Student: The target is a hemerythrin-like domain-containing protein from Actinomycetes.

Target sequence: MTVLLPGQAAAPEGPADLRMMYVMHHGFRRDLTHFCIAVRRTPFSDGRTWRALLARWDLVSTVLHDHHHKEDVVLWPLLRMRAEADGDAHALAVLDAMDTEHDQIDPLLLRVRAGLEAMTIGAGTPDRETLTLAVDEAYAGLTGHLSHEERDANVVLQARIGGEEWDHLERTKLRGGMSARELTQMLPWAFKDLPDPMASELLAEAPLPLRAMLRIGRRRFQRLDDAAFVAVPAGTTVGTSLVR

Starting minibinder sequence: DIMEDIYDFLEAMMEVKNAEDAKELRKQYVEKIEEYREDNDDDDDDSEELEDLFDEILDMFDSLIEKLENQ

The two are predicted to dock like this:
């Protein structure tokens, strides 16, 4: 039984173990919440923090791009083929929406990056306002997309991919398609703020080399994360800044 | 660069399919870290964290070999 992490819209029942996908979605929502807060609160003169925010944005953008790319190349085409064989027009419409939403997200990420870059060179109030709007738009666009995937695309997935088949795809085409260097960067990011029982369970089930990769990457990630989010209160949960 | 070698060994561990190949890979790993130790004087070595990592990976090889032998 999958327990929903903060902000997640649904976890449809089915044979595929989607826990790692939901861990990834947790990281994306977490980061966008933290960026919404950080861009509002970081002092204009704090160039060190703005440079760390830019580097931290590049980390999440890289992880998100890889996540979406693998969906676009591996997962959605498989599901589309099977939905066509079933004659399921609704499933096909959901999958078409997933493709469209990925294309719409890329320019949002680029606008945030441009805004963060401007802040690293001493920009002022109008540039912060532009960046804040860009981050809010990226947050809304991404969280809407993730919710749509969780509610609807994952229903399509659970109806068409068996548990053993999903485990094979994840091992060989999704996670297994990443280099050790890429995994070393992604794993500390993915595990940040996970409940201890969930993190322990996932690590106990993972191939042993992944534990080493997590250990190798943890210190560098923690230094970057601390430097970027110095203005974000500890314990900040998904969506906190956008309510207030 | 020892970290690049470590990444290569971790990737190879993910792909090895039998105990004999895992034992050969372990041997190559031991040779590589011994080579590193010879090139880096112990008197200047504050890298206790790196030595702990070497030992952890060696334990992983042993666990992998045991798992593969029991298939």

Tutor: All the structures and binding outcomes here are computational predictions, and none has been measured.

Student: What does Leu53Met do in the binder's third helix?

Tutor: The mutant ranks worse than the starting design, which stays the incumbent. Leu53 rests against the target's Arg215 and Ile216, while methionine keeps only Ile216. In the binder's first helix, Met3 also loses Ile216, and Leu10 loses Pro209 and Ala212. Branched leucine may support the surrounding packing better than a flexible, unbranched chain.

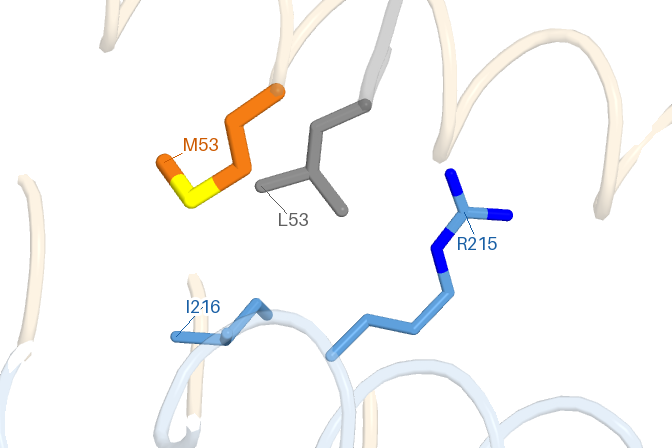
Leu53Met beside Arg215 and Ile216, with the old side chain gray, the new one orange and the target's residues blue. Throughout, dashed lines are the polar contacts of just the one model drawn; the text follows the consensus of the predictions, so the two can differ.

Student: What about Ile57Gln, a turn along that helix?

Tutor: Predicted binding is greatly reduced. Ile57 only grazes the target's Ala212, yet the glutamine mutant cannot be placed on the target with confidence. So small a contact doesn't explain the loss. Perhaps isoleucine helps hold the binder's helices together, a job that suits a polar amide poorly.

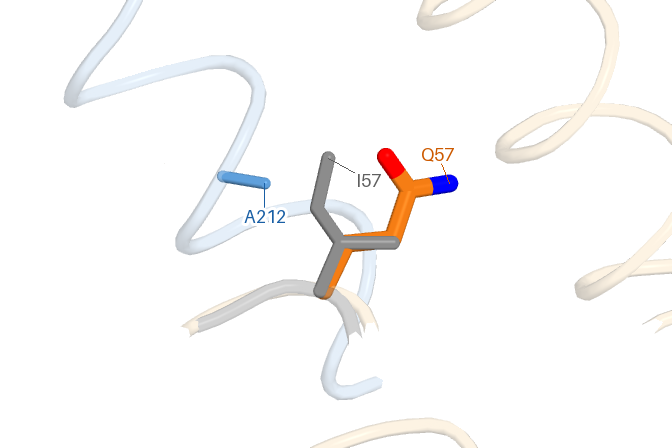
Ile57Gln near the target's Ala212, with the mutant laid onto the earlier design's pose.

Student: How does Met60Ile fare?

Tutor: It ranks better and becomes the incumbent. Met60 lies against the target's Leu208, Arg211 and Ala212, and isoleucine keeps Leu208 and Ala212. Since it adds no partner, the gain may come from a compact, less flexible hydrophobic side chain fitting this nonpolar spot more neatly.

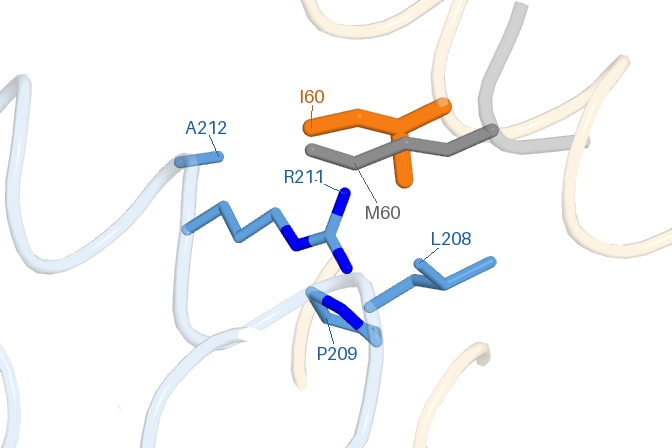
Met60Ile with the target's Leu208, Pro209, Arg211 and Ala212.

Student: And Glu49Asp, in the same helix?

Tutor: Predicted binding is essentially unchanged, so Glu49 stays. In the incumbent it forms a salt bridge with the target's Arg219, and aspartate does too. The shorter acid evidently still reaches its partner.

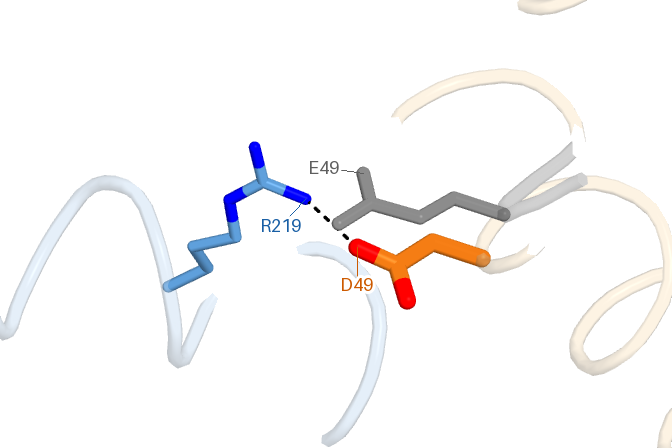
Glu49Asp beside the target's Arg219.

Student: What happens with Glu11Asp, in the first helix?

Tutor: This mutant is predicted to bind better, and it is carried forward with Ile60. Glu11 touches the target's Ser179 and Ala180 and hydrogen-bonds to the Ala180 backbone. Aspartate gives up Ser179 but keeps the bond and the packing at Ala180. Nearby, the binder's Met14 trades the target's Leu210 for Met213. A shorter acid may make the same bond with less flexibility to surrender.

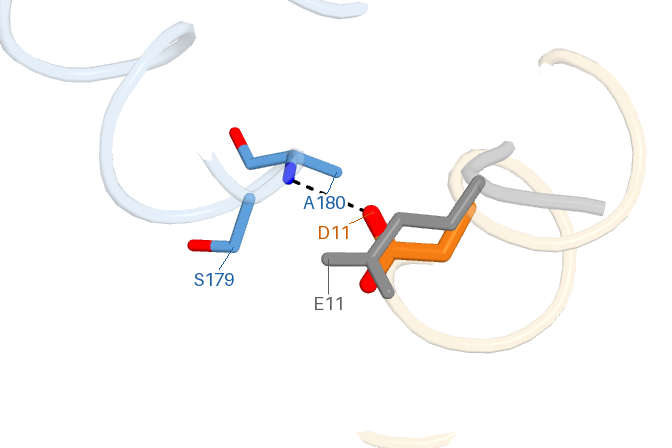
Glu11Asp with the target's Ser179 and Ala180.

Student: What does Glu49Leu do?

Tutor: It ranks about level with the incumbent and is not kept. The salt bridge to the target's Arg219 disappears, and leucine merely brushes Arg215 and Arg219, while the binder's Met14 regains Leu210. That bridge seems to contribute little, as is common when water competes for the charges.

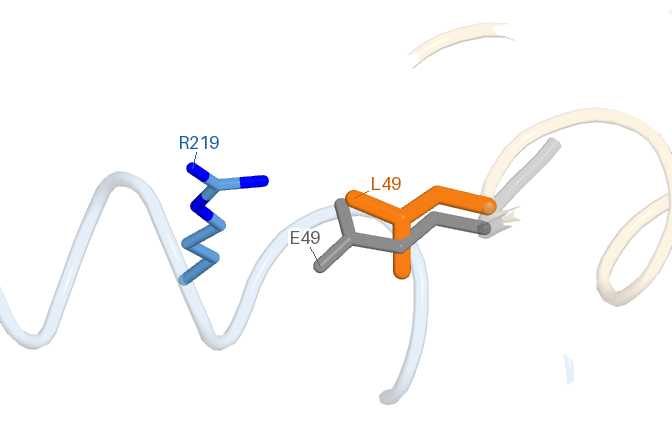
Glu49Leu beside the target's Arg219.

Student: How about Met14Ile?

Tutor: Predicted binding is reduced, so methionine stays. The binder's Met14 spans the target's Pro207, Pro209 and Met213, but isoleucine loses Pro207. The swap that helps at position 60 probably costs needed reach here.

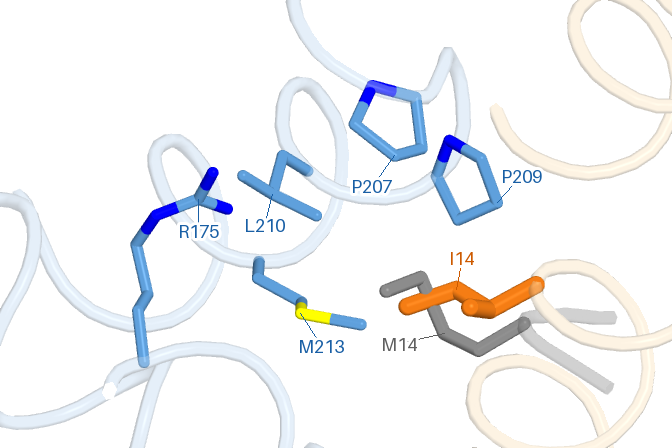
Met14Ile with the target's Arg175, Pro207, Pro209, Leu210 and Met213.

Student: And Asp11Met?

Tutor: The mutant ranks far worse. Methionine still touches the target's Ala180, but its side chain cannot replace the hydrogen bond to that backbone. The binder's Met14 also shifts from Met213 to Leu210. Both acids tried at position 11 make the bond, which suggests that it matters more than nonpolar contact alone.

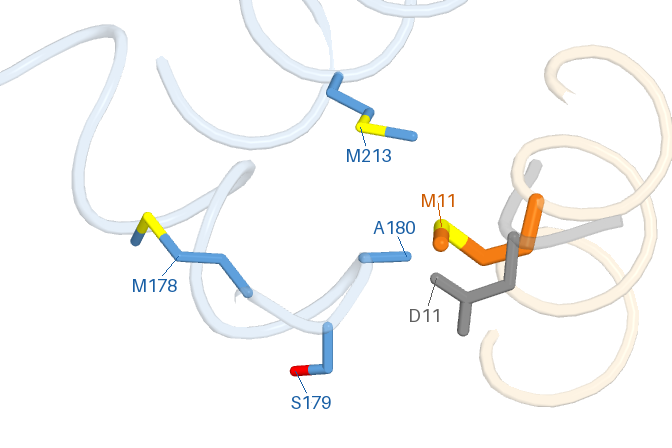
Asp11Met with the target's Met178, Ser179, Ala180 and Met213.

Student: What does Glu49Asp do now that the binder carries Asp11?

Tutor: Again it leaves predicted binding about the same, and Glu49 remains. Aspartate preserves the salt bridge with the target's Arg219 and adds a backbone hydrogen bond to Arg215, while the binder's Met14 picks up Leu210. Extra contacts need not raise a design's rank.

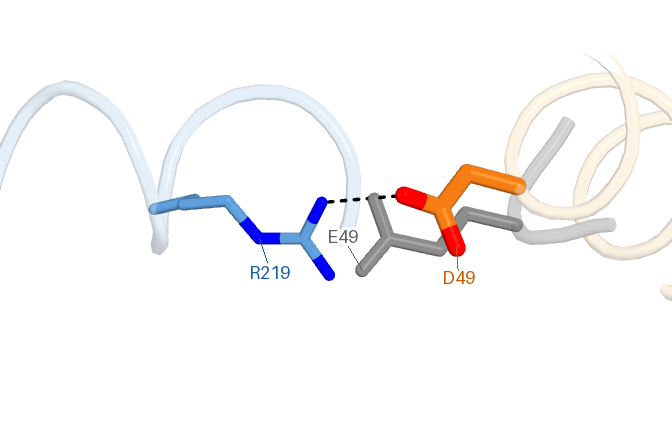
Glu49Asp and the target's Arg219.

Student: What about Leu53Lys?

Tutor: It is predicted to bind worse than the incumbent. Like leucine, lysine touches the target's Ile216. The binder's Glu49 gains a salt bridge with Arg223, and Ile57 reaches Ile216, but Met3 and Tyr7 both lose Ile216 and Leu10 loses Pro209. As with methionine, replacing Leu53 seems to loosen the first helix's packing. A positive charge near the target's arginines may add to the cost.

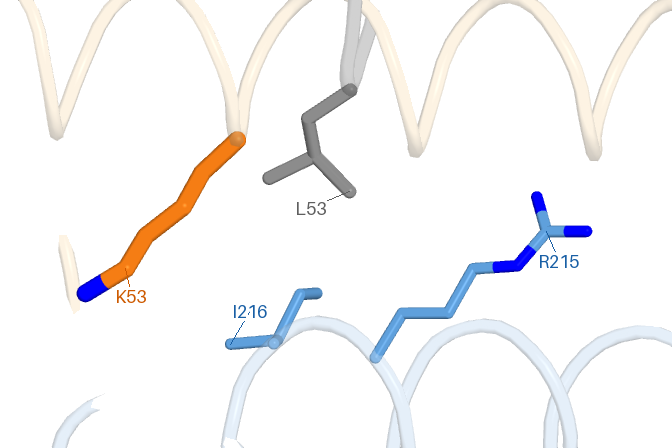
Leu53Lys with the target's Arg215 and Ile216.

Student: How does Glu56Tyr turn out?

Tutor: Predicted binding is improved, and Tyr56 joins Asp11 and Ile60 in the incumbent. The binder's Glu56 lies against the target's Arg215 and forms a salt bridge with it. Tyrosine gives up the bridge but covers Arg211, Ala212 and Arg215. Meanwhile the binder's Ile60 gains Arg211, and Met14 gains Leu210. An aromatic ring can lie along arginine side chains, and that broader packing plausibly outweighs the charge pair.

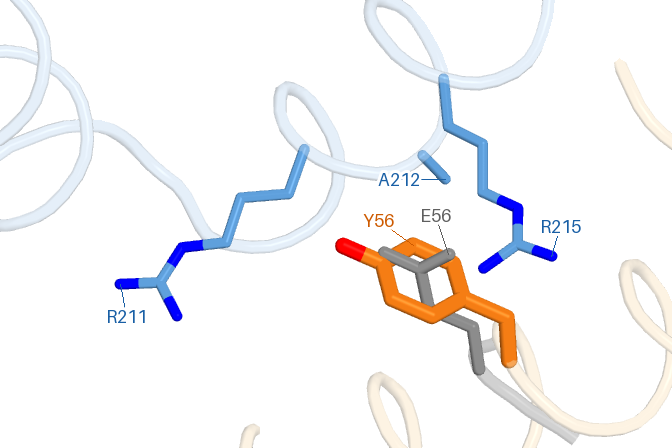
Glu56Tyr with the target's Arg211, Ala212 and Arg215.

Student: What does Met13Ile do?

Tutor: It ranks far worse, so Met13 is retained. Either side chain touches the target's Pro209, and the losses show up in the binder's neighbouring residues: Leu10 parts from Ala212, and Met14 from Pro207 and Leu210. Isoleucine branches close to the backbone, which may change how this stretch of helix sits on the target.

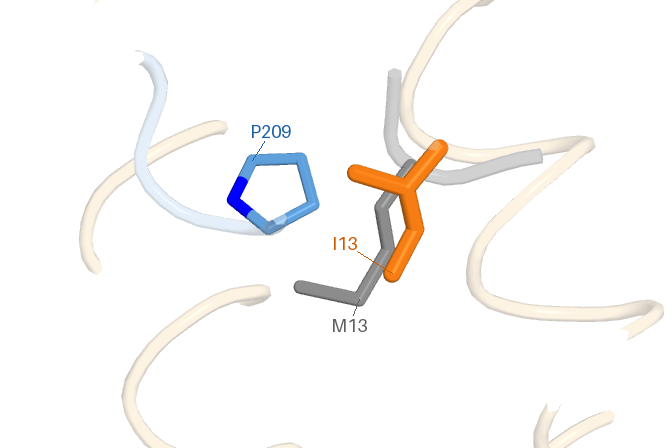
Met13Ile beside the target's Pro209.

Student: And Asp11Met with Tyr56 in place?

Tutor: Once more, the mutant is predicted to bind far worse. Methionine keeps contact with the target's Ala180 but loses the hydrogen bond to its backbone. The binder's Met14 also loses Met213, and both Tyr56 and Ile60 lose Arg211. The tyrosine apparently cannot make up for that missing polar anchor.

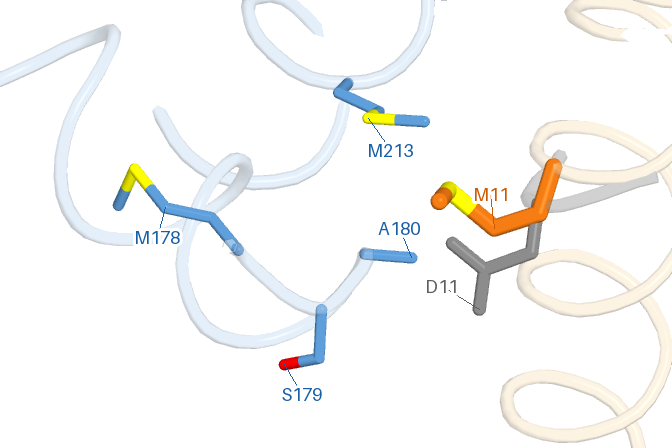
Asp11Met and the target's Met178, Ser179, Ala180 and Met213.

Student: What happens with Ile60Glu?

Tutor: Predicted binding is sharply reduced. Ile60 sits against the target's Leu208 and Arg211, whereas glutamate touches Pro209 and Ala212 and hydrogen-bonds to the backbone of Arg211 and Ala212. The binder's first helix shifts too: Leu10 leaves Ala212 and Met213 for Ala180, and Met14 leaves Pro207 while gaining Ala180 and Leu183. The new bonds probably cannot repay burying a charge and disturbing the hydrophobic packing.

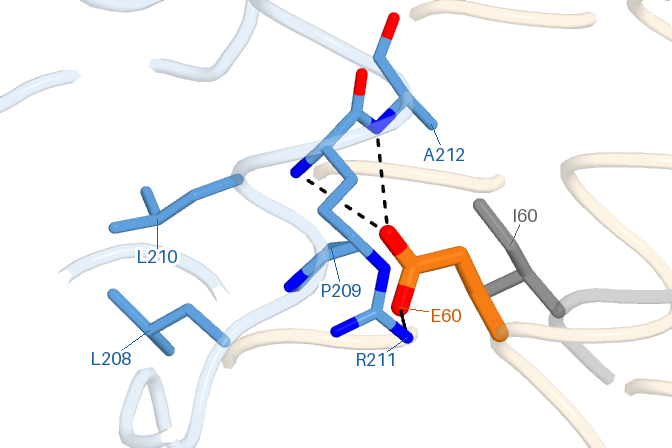
Ile60Glu with the target's Leu208, Pro209, Leu210, Arg211 and Ala212.

Student: How about Leu10Lys?

Tutor: That mutant ranks far below the incumbent. The binder's Leu10 nestles among the target's Pro209, Ala212 and Met213, and with lysine there is no reliable prediction of how the binder sits. The likely cause is a charge placed in a nonpolar patch with nothing to balance it.

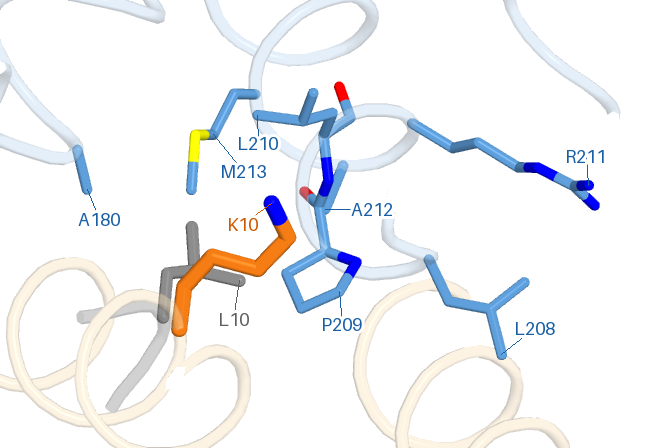
Leu10Lys laid onto the earlier design's pose, with the target's Ala180 and Leu208 through Met213.

Student: Which design is best overall?

Tutor: The one carrying Glu11Asp, Glu56Tyr and Met60Ile. It ranks far better than the starting design, and its interface is predicted with confidence.

Its sequence is: DIMEDIYDFLDAMMEVKNAEDAKELRKQYVEKIEEYREDNDDDDDDSEELEDLFDYILDIFDSLIEKLENQ

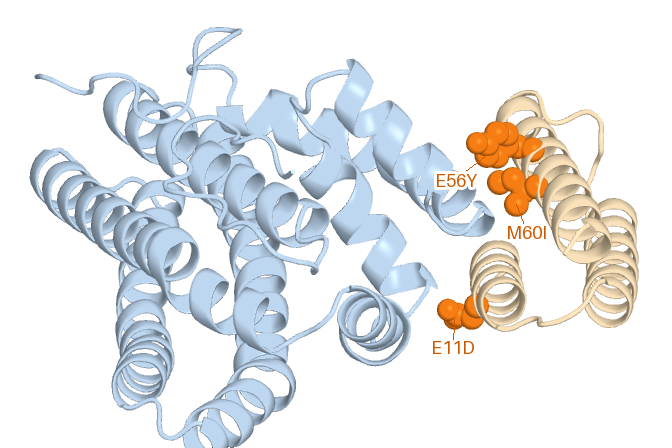
The final complex, with the target pale blue, the binder pale orange and the side chains that differ from the start as orange spheres.

Student: What does this target want from a binder?

Tutor: The predictions favor hydrophobic cover over the target's stretch from Pro207 to Ile216, supplied by the binder's first and third helices. In the first, Leu10 fills the patch at Pro209, Ala212 and Met213, while methionine is preferred to isoleucine at 13 and 14, around the prolines. Met3 and Tyr7 also cover Ile216, though neither is varied here. Position 11 favors an acid, preferably aspartate, that can hydrogen-bond to the target's Ala180 backbone.

In the third helix, the predictions favor leucine at 53 against Ile216, tyrosine at 56 along Arg211 and Arg215, and isoleucine at 60 beside Leu208. Ile57 is worth keeping despite its slight contact, whereas position 49 accepts glutamate, aspartate or leucine about equally. They disfavor charged or polar replacements at 10, 53, 57 and 60, methionine at 11 or 53, and trading close packing for extra salt bridges or hydrogen bonds.